Student: The target is a putative acetyltransferase from Leuconostoc kimchii: MATLLPKSNLYVYYDNNKHIVGFLGEMDSYIAGLFVKKEFQTLGIGTQLINHVKELKNSLTLHVYKKNSKALKVYLKNNFVIDAETFDNETDEIEFSMTWKK

The starting nanobody, numbered sequentially along its chain, is: QVQLVESGGGLVQAGGSLRLSCAASGFTFDVWRMEWYRQAPGKEREGVASISGDGHGTRYADSVKGRFTISRDNAKNTVYLQMNSLKPEDTAVYYCNVLIPKGGGFRPLYWGQGTQVTVSA

The two are predicted to dock like this:
Amino acid sequence: MATLLPKSNLYVYYDNNKHIVGFLGEMDSYIAGLFVKKEFQTLGIGTQLINHVKELKNSLTLHVYKKNSKALKVYLKNNFVIDAETFDNETDEIEFSMTWKK
Amino acid sequence: QVQLVESGGGLVQAGGSLRLSCAASGFTFDVWRMEWYRQAPGKEREGVASISGDGHGTRYADSVKGRFTISRDNAKNTVYLQMNSLKPEDTAVYYCNVLIPKGGGFRPLYWGQGTQVTVSA
């Protein structure tokens, strides 16, 4: 099972005191997670993490729940496009598949 | 509308070969890691092989390594599974899907009908 998934990469954003305030998890160009600490969410850290990975990859993919308006806006602002709509059977929520190509 | 359509299954004697195809549509095919998985009656789903979007990163379950080869043709939006030296233990319904690290490991994202492979002794 685990042998079919490639290795993950973690990209970390630190504040001036060397505390982790955001991170992006990526596996084979798939963004598995993007987190920015609530107190830091208006500072463009998410965009900086996304831009960092864009420098390293020719394309990126992800899923975001349709109801997660904040995350969806971040990805749309960062030139991801909605590619497909899917249903997550575990959460009973609608998700968008999103892609970006260089 | 995302569609994944598996084909190429059939009945074959042990030691034989089959080639499965999965035709994909409704999404940007060449940027997603694709997989084949299988399910035999009364057994849990088993991942078989996966391939990166560009086709260069392949991975295989130990049970099929050296016998099965995954490939893709991004111009045709198709992923393949070449199955050689087939054994009765390979009997299952075979499915393709997009492979992502979600929900504690393996999770099928889209659903096809699968294609039956039956290997007789």

Tutor: All structures and mutation effects here are inferred from computed predictions rather than measured.

Student: Is the predicted effect of A49→E + V98→Q + L109→G on affinity positive, negative, or null?

Tutor: Positive, so this becomes the incumbent. In CDR3, L109 lay against target H63, whereas glycine only grazes F87 and N89. Neighbouring position 98 makes no lasting contact either way, and framework position 49 still just brushes target L4. Elsewhere, binder W32 gains a hydrogen bond to D83, and binder E35 replaces S50 in bonding to L4's backbone. No single mutation can take the credit.

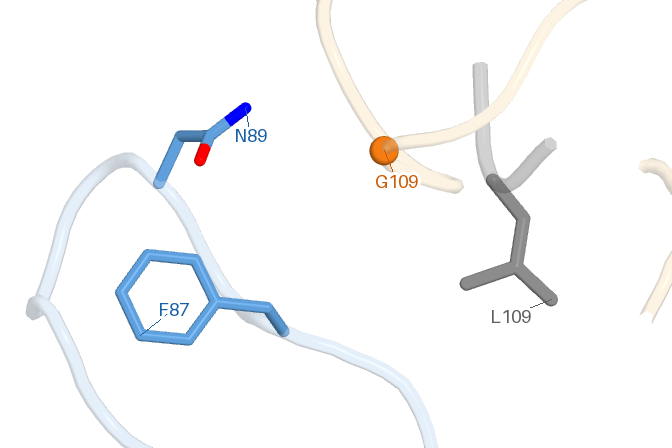
L109→G near target F87 and N89, with the old binder overlaid on the new pose: old side chain gray, new orange, target residues blue. Throughout, dashed lines are the polar contacts of just the one model drawn; the text follows the consensus of the predictions, so the two can differ.

Student: Verdict on I100→R?

Tutor: Beneficial in the prediction, and carried forward. This CDR3 isoleucine packed against target Y30 and H63. Arginine gives up Y30 but keeps H63, hydrogen-bonds to it and forms a salt bridge with E95, while the pose shifts. A long, positive side chain probably suits this spot because it reaches an acid that isoleucine cannot pair with.

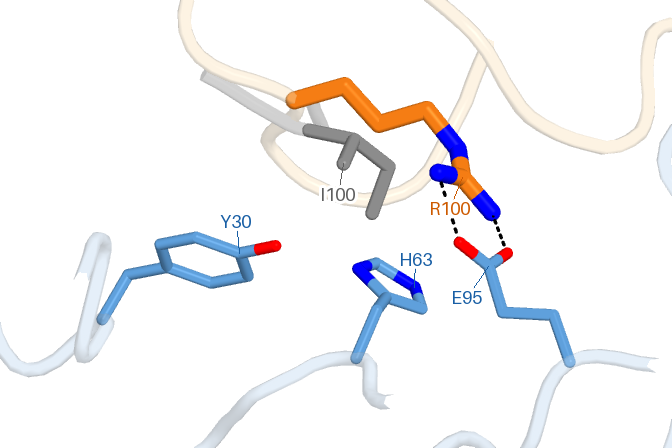
I100→R with target Y30, H63 and E95.

Student: With F27→Y + Q98→S + R100→T + G109→K, is modelled binding tightened or loosened?

Tutor: Greatly loosened, by the look of it, and no reliable pose emerges. In the incumbent, Q98 hydrogen-bonds to target H63 and S97, G109's backbone bonds to D88, and CDR1's F27 skims D83 and A84. Shortening both Q98 and R100 plausibly strips the polar contacts around H63.

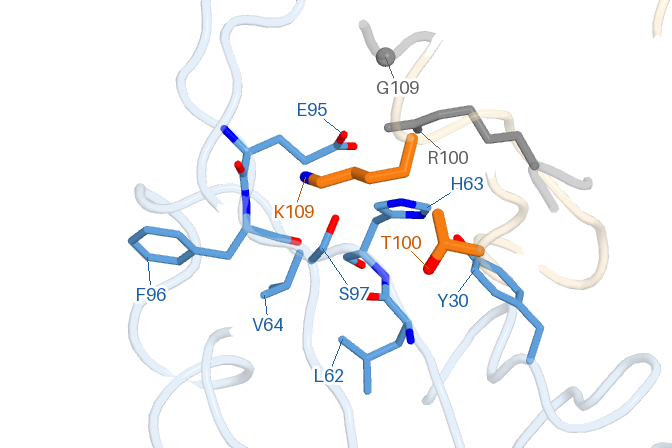
G109→K and R100→T overlaid on the incumbent's pose, near target Y30, H63 and E95.

Student: How does F27→G + V48→F + P101→E + P108→V alter predicted recognition of the target?

Tutor: Recognition worsens sharply, leaving no dependable structure. CDR3's P101 sat against target M27, Y30 and A32, a largely nonpolar patch that may resist glutamate. F27, framework V48 and CDR3's P108 made only glancing contacts, though replacing them could disturb the binder's own shape.

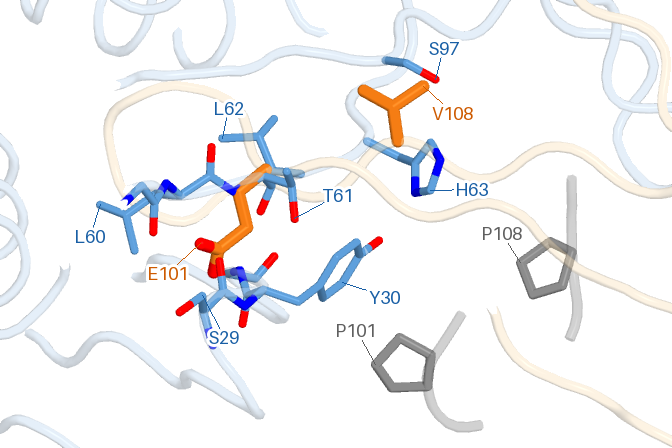
P101→E and P108→V overlaid on the incumbent's pose, near target Y30, T61 and H63.

Student: Describe the change in predicted affinity from Q98→V + R100→E + P108→F + G109→Q.

Tutor: It falls steeply, and the placement becomes uncertain. Valine cannot make Q98's side-chain hydrogen bonds, and glutamate puts a negative charge where arginine paired with target E95. Either could hurt, as could the added bulk at 108 and 109.

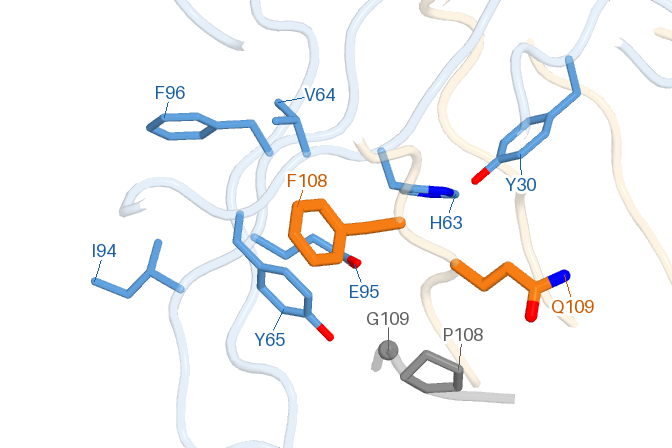
G109→Q and P108→F overlaid on the incumbent's pose, near target H63, Y65 and E95.

Student: Is the expected effect of G109→E positive, negative, or null?

Tutor: Strongly negative. Glycine's backbone bonded to target D88. Glutamate loses that bond and brings its charge close to both D88 and E95, so repulsion is a likely cause. The pose shifts, and binder R59 loses its salt bridge to target D28.

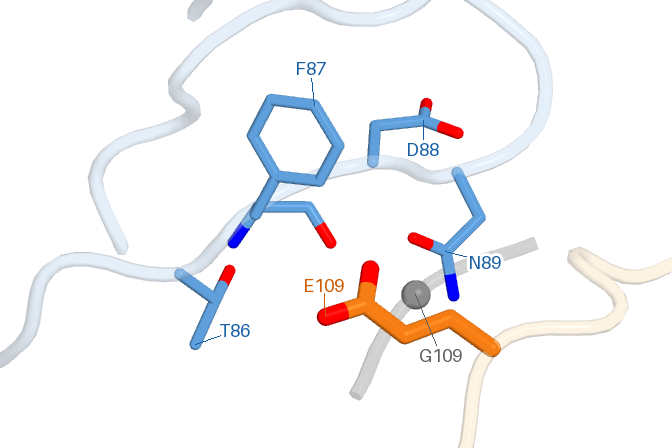
G109→E near target T86, F87, D88 and N89, with the old binder overlaid on the new pose.

Student: Verdict on F27→M + L99→Q + G109→N?

Tutor: Predicted to be highly detrimental. CDR3's L99 rested on target M27 and Y30, and G109 bonded to D88. In the shifted pose, none of the new residues holds a steady contact. Losing that nonpolar packing and backbone bond may outweigh binder K102's new hydrogen bond to target Y65.

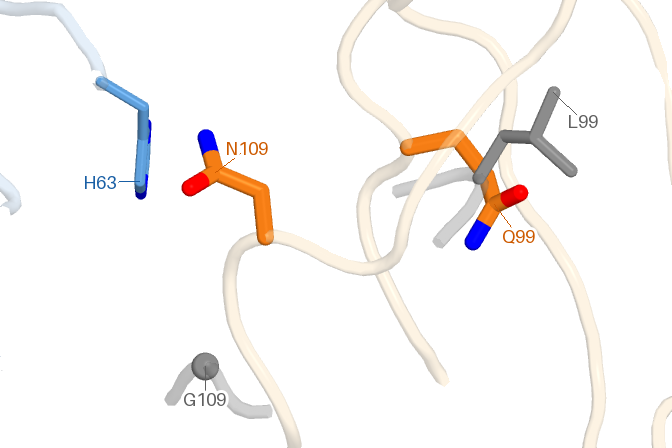
G109→N and L99→Q with target H63, the old binder overlaid on the new pose.

Student: With E49→A + Q98→V + R100→I + P101→S, is predicted binding tightened or loosened?

Tutor: Much loosened, it seems, with no trustworthy pose. Three mutations restore starting residues, removing the side chains that bonded to target H63, S97 and E95. Serine also offers less nonpolar surface than proline to M27, Y30 and A32.

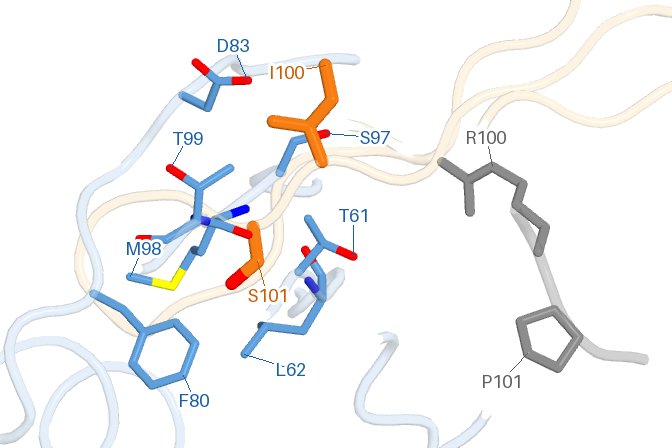
P101→S and R100→I overlaid on the incumbent's pose, with target T61, D83 and S97.

Student: How does F27→L + Q98→E + R100→F alter modelled recognition?

Tutor: It worsens greatly, and the pose moves. L27 still skims target D83 and A84, and E98 keeps the hydrogen bonds to H63 and S97. Phenylalanine lies against H63 but loses arginine's hydrogen bond and its salt bridge with E95. That suggests packing is a poor substitute for charge here, though the other mutations may contribute.

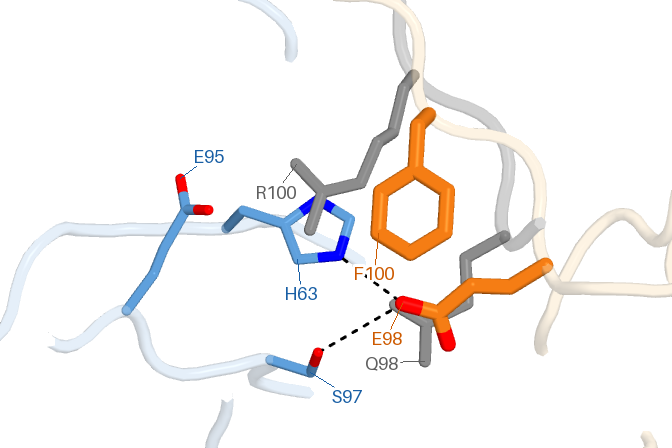
Q98→E and R100→F with target H63, E95 and S97.

Student: What happens to predicted affinity with F27→R + T28→H + V31→H + E49→W?

Tutor: It drops heavily, and no pose is convincing. In CDR1, T28 held target D83 through backbone and side chain, while V31 touched T99. Bulkier histidines may fit poorly against these strands, but arginine at 27 or tryptophan in the framework could also be responsible.

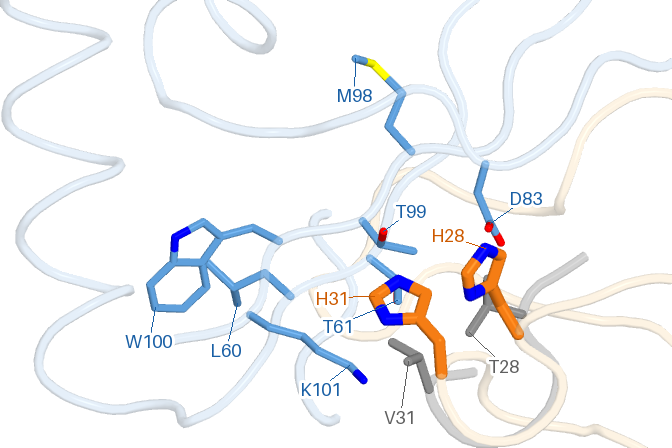
V31→H and T28→H overlaid on the incumbent's pose, near target D83, T99 and K101.

Student: Is the computed effect of F27→L alone positive, negative, or null?

Tutor: Negative. Phenylalanine only brushed target D83 and A84, and leucine still brushes D83. Farther away, binder R59 loses its salt bridge with D28. The local contacts hardly explain the result; perhaps the ring supports CDR1's shape.

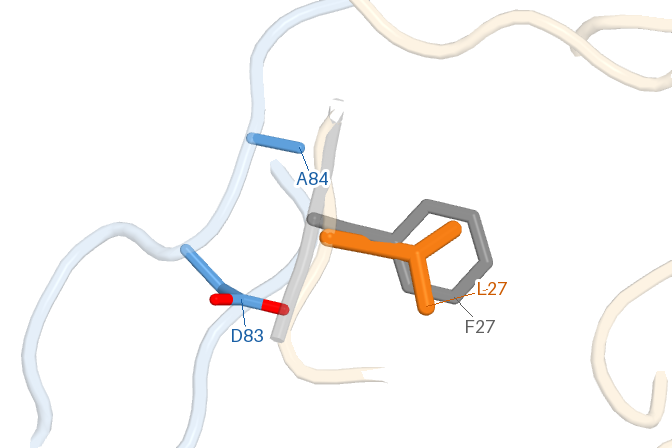
F27→L with target D83 and A84.

Student: Verdict on F27→L + S50→P + G109→F?

Tutor: Very detrimental in the prediction, with no credible pose. F27→L is already unfavorable alone. Proline may distort CDR2 where S50 grazed target L5, and phenylalanine adds bulk where glycine's backbone met D88.

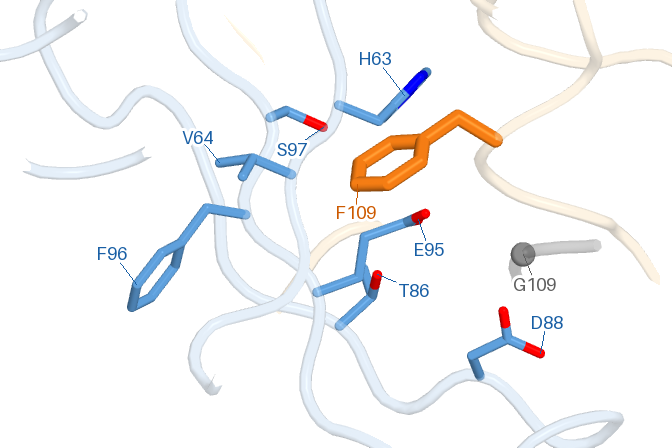
G109→F overlaid on the incumbent's pose, near target H63, D88 and E95.

Student: With S50→N + L99→I + P101→L + G105→R, is modelled binding tightened or loosened?

Tutor: Tightened, by the look of it, making this the incumbent. N50 hydrogen-bonds to the backbone of target L4, where serine merely brushed L5. I99 keeps Y30 but loses M27. L101 preserves proline's packing on M27, Y30 and A32 and adds a backbone hydrogen bond to Y30. CDR3 position 105 goes from no steady contact to grazing L5. The new hydrogen bonds plausibly help, but no mutation is isolated.

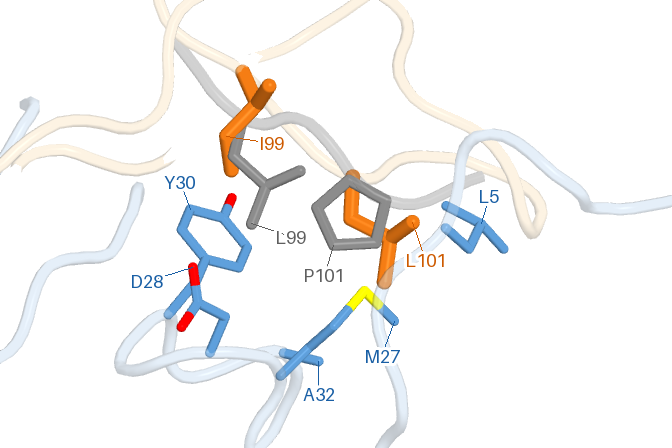
P101→L and L99→I with target M27, Y30 and A32.

Student: How does S52→G + R100→A + G104→F + G109→F alter predicted recognition?

Tutor: It worsens considerably. In the incumbent, R100 forms salt bridges with target D88 and E95 and hydrogen-bonds to Y65; alanine only touches H63. F109 packs widely, including on H63, T86 and F96, but loses glycine's backbone bond, which is to N89 in this incumbent. CDR2 position 52 and CDR3 position 104 have little contact before or after. The extra packing apparently cannot repay the lost polar bonds.

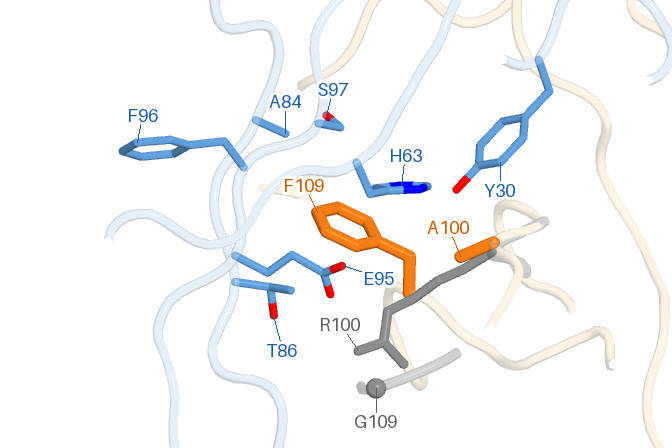
G109→F and R100→A near target H63, T86 and E95, with the old binder overlaid on the new pose.

Student: Describe the change in predicted affinity from T28→S + N50→A + Y110→S.

Tutor: It falls a long way. Serine retains both of T28's hydrogen bonds to target D83. However, A50 loses the bond to L4's backbone, and CDR3's S110 loses tyrosine's packing on T86, making those two the likelier causes.

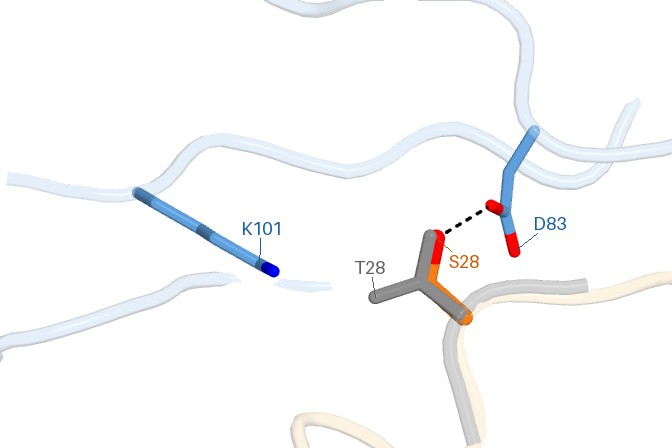
T28→S with target D83 and K101.

Student: Is the expected effect of F27→L + D30→N + S52→Q + R100→K positive, negative, or null?

Tutor: Strongly negative, with the pose unresolved. Neutralising CDR1's D30 removes its salt bridge with target K101, and Q52 adds bulk near target D28. Lysine stays positive but may not reproduce arginine's reach to D88, E95 and Y65 together. With F27→L also present, lysine cannot be judged separately.

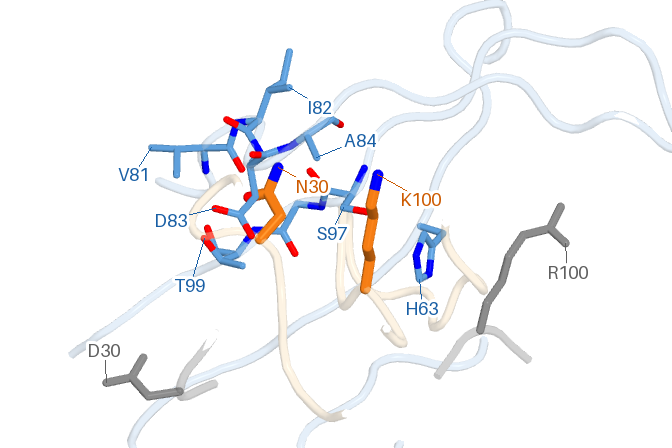
R100→K and D30→N overlaid on the incumbent's pose, with target H63, D83 and T99.

Student: Which design comes out best overall?

Tutor: The one carrying A49→E + S50→N + V98→Q + L99→I + I100→R + P101→L + G105→R + L109→G. It is predicted to bind far better than the start, with a confidently modelled interface: QVQLVESGGGLVQAGGSLRLSCAASGFTFDVWRMEWYRQAPGKEREGVENISGDGHGTRYADSVKGRFTISRDNAKNTVYLQMNSLKPEDTAVYYCNQIRLKGGRFRPGYWGQGTQVTVSA

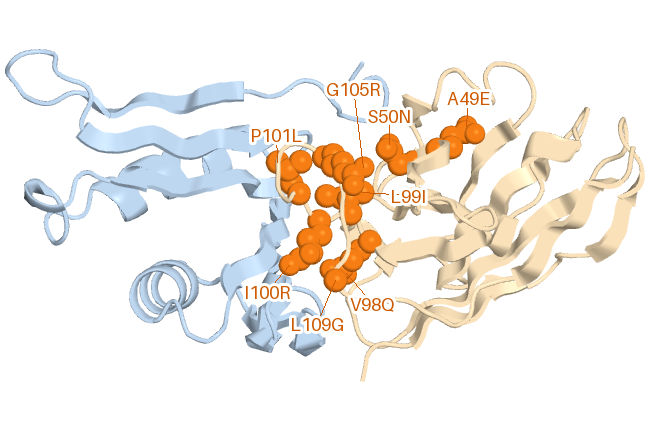
The final complex, target pale blue and binder pale orange, with side chains that differ from the start as orange spheres.

Student: What does this target want from a binder?

Tutor: The predictions favor arginine at 100, facing target D88, E95 and Y65, and glycine at 109, whose backbone bonds to the same acidic region. Around them, the best design uses polar Q98 against H63 and S97, nonpolar side chains at 99 and 101 against the Y30 patch, and Y110 on T86.

Outside CDR3, it has a small hydroxyl side chain at 28 for target D83, an acid at 30 for K101, and aromatic W32 across the strands. R33 pairs with target D28, while N50 and R59 hold the N-terminal segment. Support for these supporting positions comes from contacts and combined mutations.

The single mutations argue against glutamate at 109 and against trading F27 for leucine. The combinations also discourage giving up R100's salt bridges for nonpolar packing.